# Mutating a nanobody against a Rhizobium DUF1476 protein

The surface this nanobody covers is helical, with exposed hydrophobic side chains bordered by charged and polar ones. It belongs to a DUF1476 domain-containing protein from Rhizobium. Every structure and change in binding here comes from computation, not experiment.

Target sequence: MTSLDDRRRALEDKYILDFERSLKVRARRNRLLAEWVAAAIGRNDVDAYVNEVVATAITSPGDANLLQKIRADFSAAGRAADEALLREKMHDLMYLAAEAMEREDATQS

Starting nanobody: QVQLQESGGGLVQPGGSLRLSCAASGFTFSNFFNYWVRQAPEKGLEWVSTITPDGSKTYYKDSVKGRFTVSRDNAKNTLYLQMNSLKPEDAAQYYCAALDVSGPSIKYYRGQGTQVTVSS

Here is the predicted structure of the unmutated complex.
Amino acid sequence: MTSLDDRRRALEDKYILDFERSLKVRARRNRLLAEWVAAAIGRNDVDAYVNEVVATAITSPGDANLLQKIRADFSAAGRAADEALLREKMHDLMYLAAEAMEREDATQS
Amino acid sequence: QVQLQESGGGLVQPGGSLRLSCAASGFTFSNFFNYWVRQAPEKGLEWVSTITPDGSKTYYKDSVKGRFTVSRDNAKNTLYLQMNSLKPEDAAQYYCAALDVSGPSIKYYRGQGTQVTVSS
């Protein structure tokens, strides 16, 4: 009984920790992405744009809604979105976000 | 000390309603995106709903849209989830969570959860 309950709790705790880590890495990636897109489309109100991107990103477990927003924002700015470049940037910023999170974990007590 | 404390869970029949509350302290509540997430037994966390820091925009998982309403009162540092037309698949431990992306580090806090049980 106790051993089975301990295993169940451990599995549920692991799911929580995995979810939280993924959420934090994605949030950092999305902040970095919003900063890059803001520069690319000429938005000087960077903090406001970061909030728009974060709000959109939270609505879906994938990146589909985020990509749709970014395409629309490029179009509204009169600029063409390069789909391949955008996906490459999102990939690269995910690595940067994960690396930054690893550094923070290593230096925080 | 940062705290998020959920309350309002319980046992309800299918079709019933519950209102969850989440009281926040120890941080600047109005700067944070707030989430409701849930975990069924032996399962991972599932996103349910999100509200922006100023409360101006709300978002819902498709399966709860039209039945659940998220809201916040920044003067009381409290997040709410009104759950109507509850179904057995809504049964889970519900967690309040907070996310702030404005600083150099990402801040994320989660409460201990409150149990929602739906049974006939």
């Amino acid at each position: 009984m106790t051993s089975l309950d301990d295993r169940r709790r451990a599995l549920e705790d692991k799911y929580i920790l995995d979810f939280e880590r993924s959420l934090k890495v994605r949030a950092r990636r999305n902040r970095l992405l919003a900063e890059w897109v803001a520069a690319a489309i000429g938005r000087n109100d960077v903090d406001a744009y970061v909030n728009e991107v974060v709000a959109t990103a939270i609505t879906s477990p994938g990146d589909a809604n985020l990509l749709q927003k970014i395409r629309a924002d490029f179009s509204a700015a009169g600029r063409a979105a390069d789909e391949a470049l955008l996906r490459e940037k999102m990939h690269d910023l995910m690595y940067l976000a994960a690396e930054a999170m690893e550094r923070e974990d290593a230096t925080q007590s | 000390q940062v705290q998020l404390q959920e309350s309002g869970g319980g046992l309800v029949q299918p079709g019933g309603s519950l209102r969850l509350s989440c009281a926040a302290s120890g941080f600047t509540f109005s700067n944070f995106f707030n989430y409701w997430v849930r975990q069924a037994p032996e399962k991972g966390l599932e996103w349910v709903s999100t509200i922006t820091p100023d409360g101006s925009k709300t978002y819902y998982k498709d399966s709860v849209k039209g039945r659940f309403t998220v809201s916040r009162d920044n003067a009381k540092n409290t997040l709410y989830l009104q759950m109507n037309s509850l179904k057995p698949e809504d049964a889970a431990q519900y967690y309040c969570a907070a996310l702030d992306v404005s600083g150099p580090s990402i801040k994320y806090y989660r409460g201990q959860g409150t149990q929602v049980t739906v049974s006939s």

Residues are numbered sequentially along each chain, not by an antibody scheme. The binder engages the target with its framework and its three loops, CDR1 to CDR3. Each step mutates the template, meaning the best design so far.

## F33W and Y108F

Binder F33 in CDR1 rests on target N51, V54 and A55, and Y108 in CDR3 on target E20, L23 and K24. Is F33W with Y108F positive, negative or null for affinity?

Negative, by prediction. W33 hydrogen-bonds to target N51 but leaves V54, while F108 keeps the same neighbours. The larger ring may fit poorly, or the missing hydroxyl may matter.

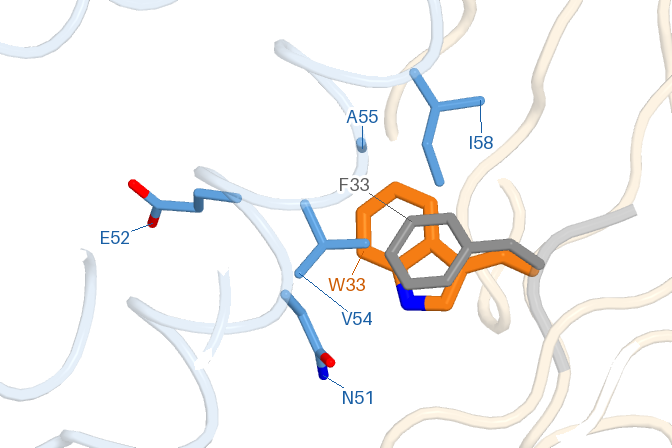
F33W beside target N51, V54 and A55, with the old side chain gray, the new one orange and target residues blue. Only one of the repeated predictions is pictured each time, with dashes for its possible hydrogen bonds; the text counts only contacts that most of the models share.

## G103L and I106W

In CDR3, the G103 backbone hydrogen-bonds to target R31, and I106 lies against target K24, A27 and R28. Do G103L and I106W leave the binder holding the target better or worse than the template does?

Far worse, in the model. The binder shifts, L103 has no lasting contact, and W106 meets target A27, V54 and I58. The loop probably cannot accommodate this much bulk where it sat.

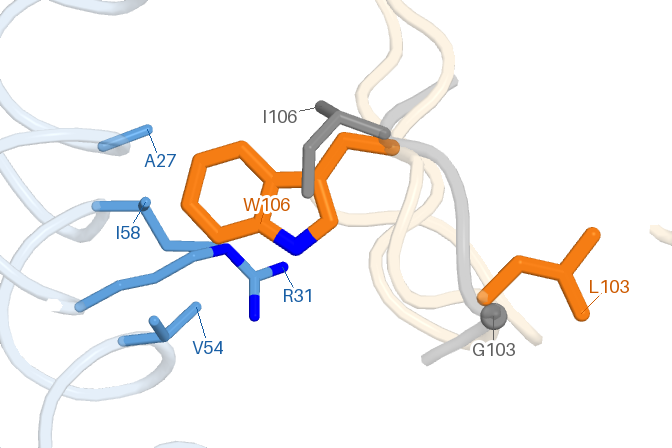
G103L and I106W near target A27, R31, V54 and I58, with the old binder laid onto the new pose.

## F33L and T52I

Binder F33 covers target N51, V54 and A55, while T52 in CDR2 only grazes that alanine. What is the verdict on F33L with T52I?

Favourable: predicted binding goes up, and this becomes the template. L33 keeps target V54 and A55, and I52 brushes target N51 and A55. Binder P53 now reaches target N51, and binder K57 forms a salt bridge with target E52. A slimmer leucine may let CDR2 settle closer, though either mutation could be responsible.

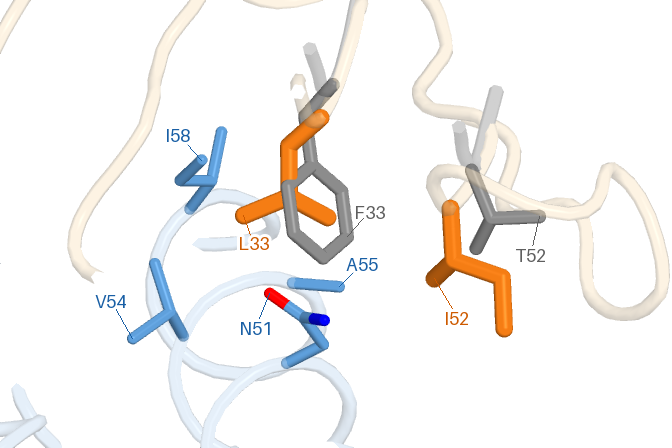
F33L and T52I beside target N51, V54, A55 and I58.

## K57Y and I106T

Binder K57 in CDR2 pairs with target E52, and binder I106 leans on target R28. How do K57Y and I106T rate for affinity?

The prediction is negative. Y57 finds no steady partner, and T106 only skims target K24 and R28. Threonine may be too short and polar to cover the arginine's hydrocarbon stem, but its effect is not isolated.

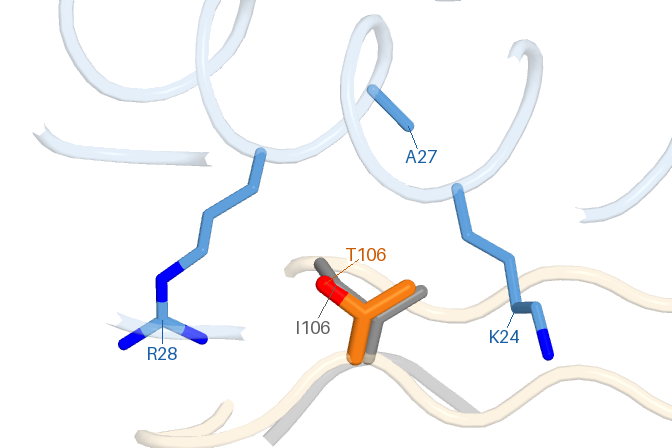
I106T beside target K24, A27 and R28.

## L33H and Y59Q

Binder L33 touches target V54 and A55, and Y59 in CDR2 spans target A55 and T59. With L33H and Y59Q, does the nanobody bind better or worse than the template?

Much worse, as computed. H33 keeps the leucine's partners, while Q59 retains only target T59. Both are more polar than the residues they replace, which probably suits this nonpolar patch badly.

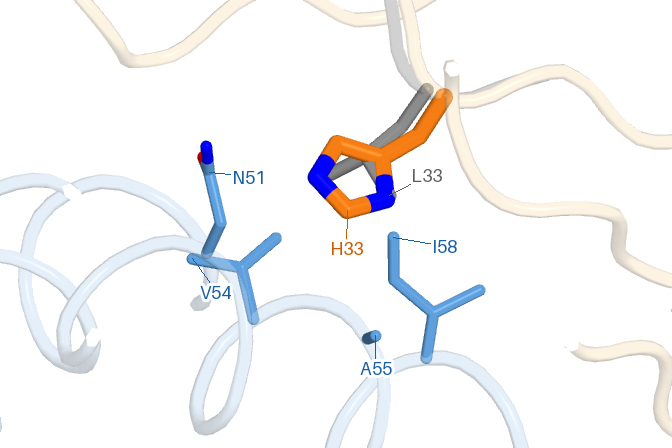
L33H beside target N51, V54, A55 and I58.

## K57A and S105N

Binder K57 has its salt bridge to target E52, and S105 in CDR3 just reaches target E104. What verdict do K57A and S105N earn?

Neutral: predicted binding is about flat, and the template stays. The salt bridge disappears, while N105 sits more fully against target E104. Either the bridge is worth little or the new contact offsets its loss.

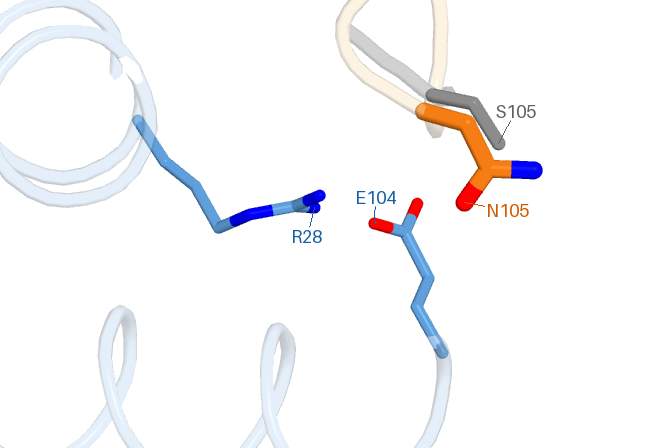
S105N beside target R28 and E104.

## L33Y and G103F

Binder L33 lies on target V54 and A55, and the binder's G103 backbone bonds to target R31. Are L33Y and G103F positive, negative or null?

Strongly negative for predicted affinity. Y33 hydrogen-bonds to target N51 but leaves A55, and F103 lies against target R31 and L32 without the backbone bond. Large rings may crowd both positions despite the new contacts.

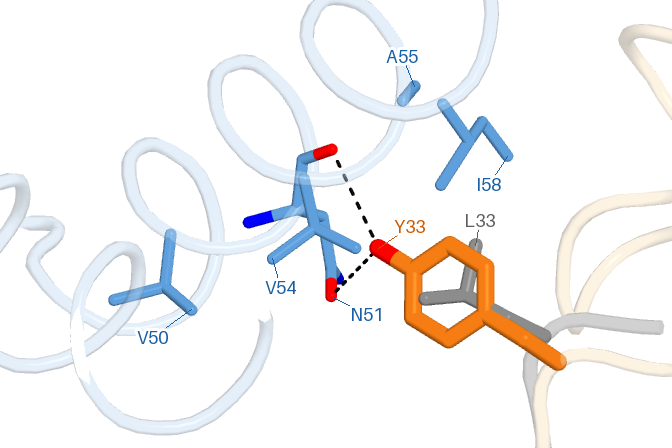
L33Y beside target V50, N51, V54, A55 and I58.

## L99T and S105R

In CDR3, L99 contacts target L23 and A27, and S105 grazes target E104. Does a nanobody carrying L99T and S105R grip the target more or less tightly than the template?

Neither; modelled binding looks about equal, and neither mutation is kept. T99 scarcely reaches target L23, and R105 rests against target E104 without a salt bridge. These positions seem tolerant, unless opposing effects cancel.

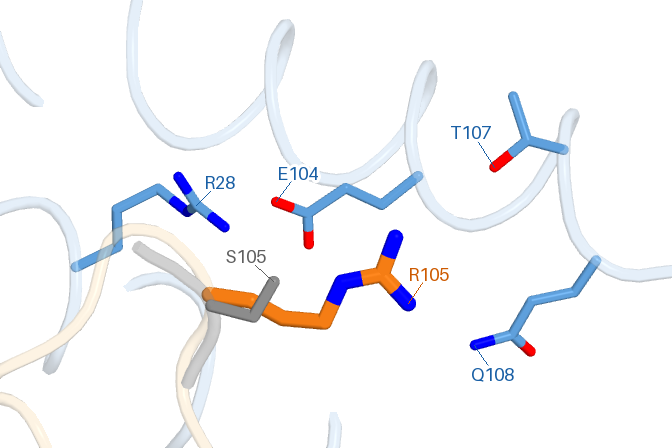
S105R beside target R28, E104, T107 and Q108.

## Y59V and I106D

Binder Y59 covers target A55 and T59, and binder I106 meets target R28. How should Y59V with I106D be judged?

Very unfavourably: computed binding drops sharply. D106 forms a salt bridge with target R28 and V59 touches target I58 and T59, but framework W47 loses those last two partners. An exposed charge pair probably cannot repay the lost hydrophobic packing.

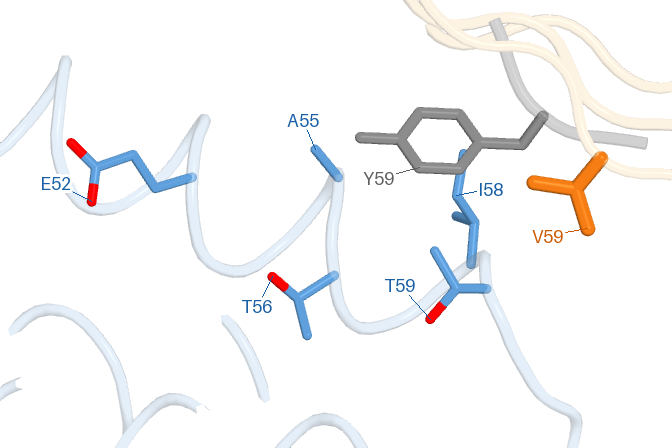
Y59V beside target A55, I58 and T59.

## P53T and Y59P

In CDR2, P53 sits against target N51, and Y59 against target A55 and T59. What rating do P53T and Y59P get for affinity?

Negative, the model suggests. T53 only brushes target N51, P59 makes no stable contact, and the salt bridge to target E52 goes. Removing one proline and adding another may distort the backbone, besides costing the tyrosine's surface.

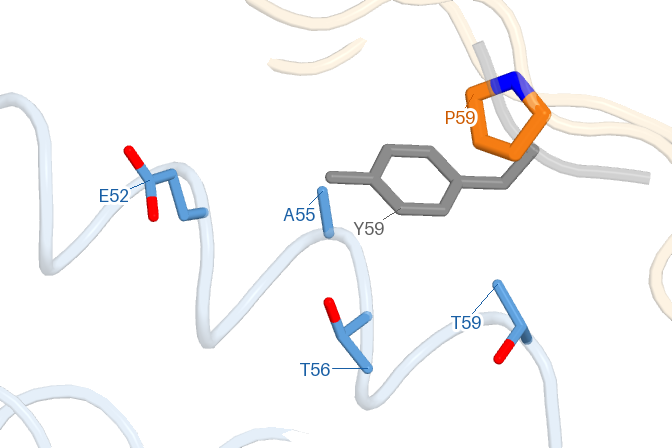
Y59P beside target E52, A55, T56 and T59.

## Y35V and Y108R

Y35 in CDR1 spans target L23 and I58. Binder Y108 hydrogen-bonds to target E20 and lies along L23 and K24. Do Y35V and Y108R give a better or a worse binder than the template?

Far worse, by prediction. V35 keeps only target I58, and R108 also leaves target L23 while bringing its positive charge near target K24. Repulsion and lost aromatic packing may both contribute.

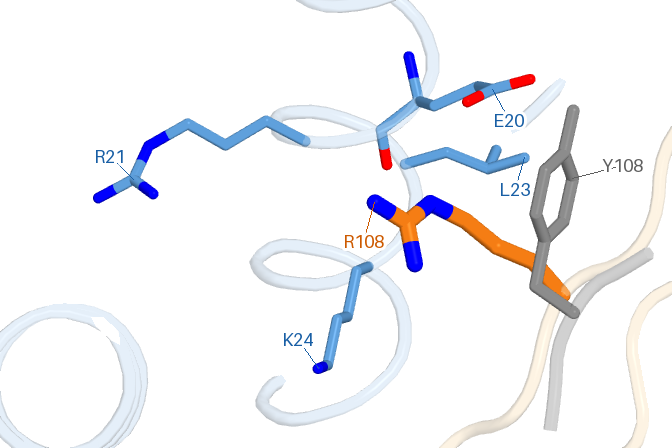
Y108R beside target E20, R21, L23 and K24.

## Y35R and P104E

Binder Y35 contacts target L23 and I58, while P104 in CDR3 lightly touches target R28, R31 and E104. What is the verdict on Y35R with P104E?

Highly unfavourable: expected binding falls steeply. The binder cannot be placed reliably, so no contacts explain the result. A charge facing hydrophobic target residues is one plausible cause.

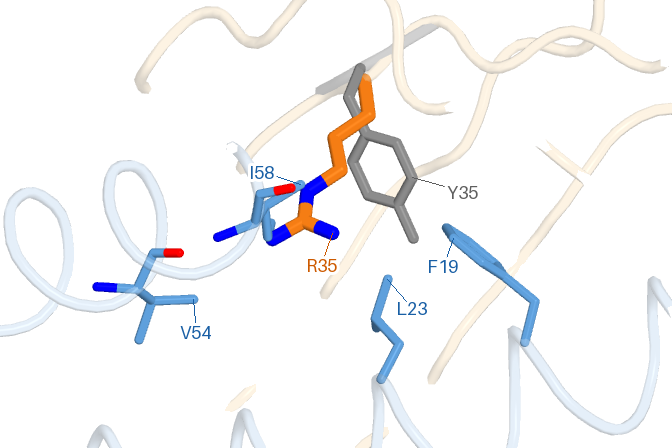
Y35R near target F19, L23, V54 and I58, with the variant laid onto the template's pose.

## Y35E and Y59N

Binder Y35 faces target L23 and I58, and binder Y59 faces target A55 and T59. Are Y35E and Y59N positive, negative or null?

Negative for computed affinity. E35 makes only glancing contact with target F19, L23 and I58, and N59 keeps just target T59. Smaller polar side chains probably cover this surface less well than the rings.

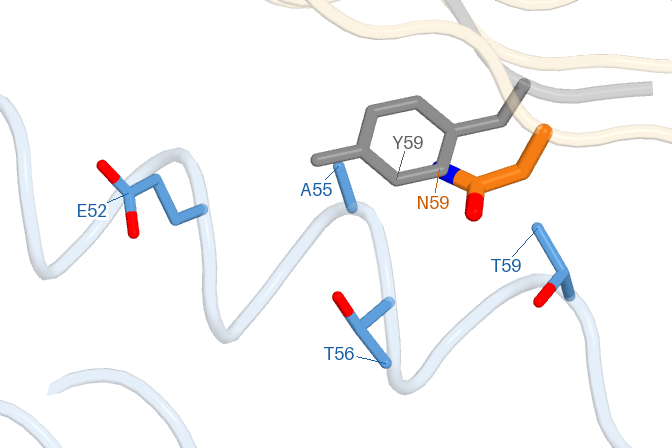
Y59N beside target E52, A55, T56 and T59.

## L33V and S102M

Binder L33 rests on target V54 and A55, and S102 in CDR3 skims target R31. After L33V and S102M, is the target held better or worse than by the template?

Much worse, as modelled. The binder shifts: M102 takes over target V54 and A55, V33 moves to target I58, and binder Y35 and W47 both lose that isoleucine. Methionine may be competing for the patch that leucine filled.

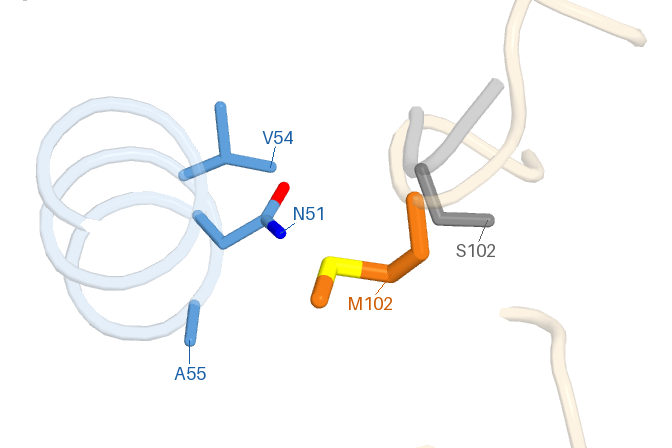
S102M near target N51, V54 and A55, with the old binder laid onto the new pose.

## Y35R and I52S

Binder Y35 touches target L23 and I58, and I52 in CDR2 brushes target N51 and A55. What verdict fits Y35R with I52S?

Very unfavourable: predicted binding falls a long way, with no trustworthy structure to interpret. Both steps containing Y35R end this way, which points to the arginine, although it is never tried alone.

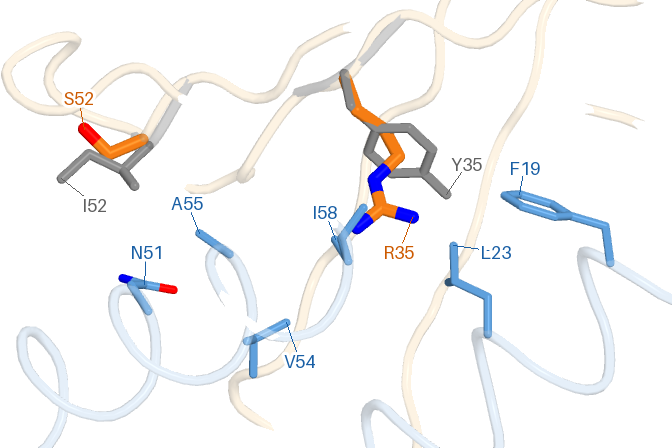
Y35R and I52S near target F19, L23, N51, A55 and I58, with the variant laid onto the template's pose.

## N34M and K57S

N34 in CDR1 has no lasting contact with the target, and binder K57 pairs with target E52. How do N34M and K57S rate for affinity?

Positive, by prediction, and both join the template. Neither new residue holds a target contact, and binder Y35 loses target L23, so the contacts do not explain the gain. Methionine might support CDR1 from within the fold, but that is conjecture.

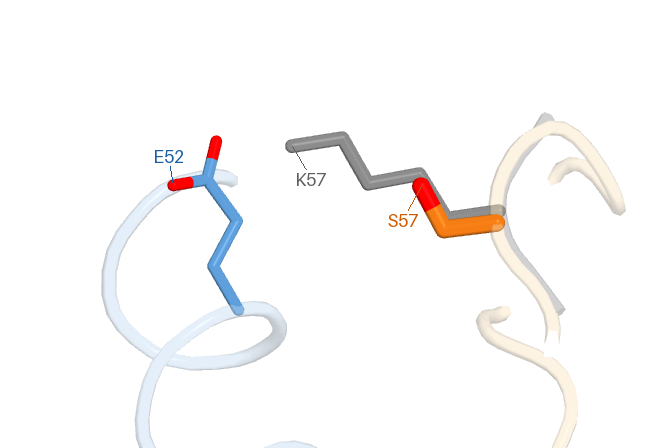
K57S beside target E52.

## The design with F33L, N34M, T52I and K57S

The best design overall carries these four mutations. It is predicted to bind far better than the starting nanobody, and its interface is modelled with confidence.

Final sequence: QVQLQESGGGLVQPGGSLRLSCAASGFTFSNFLMYWVRQAPEKGLEWVSTIIPDGSSTYYKDSVKGRFTVSRDNAKNTLYLQMNSLKPEDAAQYYCAALDVSGPSIKYYRGQGTQVTVSS

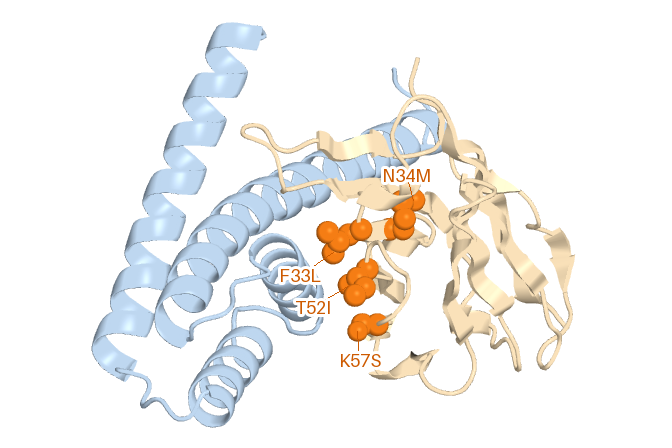
The whole final complex, with the target pale blue, the binder pale orange and the side chains from F33L, N34M, T52I and K57S as orange spheres.

## What does this target want from a binder?

The predictions favor hydrophobic cover for target V54, A55, I58 and T59, supplied by leucine at binder position 33, tyrosines at 35 and 59, and W47. In CDR3 they favor glycine at 103 with its backbone bond to target R31, isoleucine at 106 against target R28, and tyrosine at 108 across target E20, L23 and K24. Because the mutations come in pairs, each preference is an inference.

The framework also carries part of the interface, though no step tests these contacts. Binder V37 and L45 cover target F19, binder Q39 and E42 hydrogen-bond to target E12, and binder R110 pairs with target E20. Binder positions 99 and 105 look more forgiving, and 57 accepts a small residue without its salt bridge.

The predictions disfavor charge at binder position 35, positive charge at 108, bulk at 103, and smaller or more polar replacements at 59 and 106. At 33, designs with rings or the shorter valine trail the leucine template. A new hydrogen bond or salt bridge is not expected to help when it comes at the cost of the surrounding hydrophobic fit.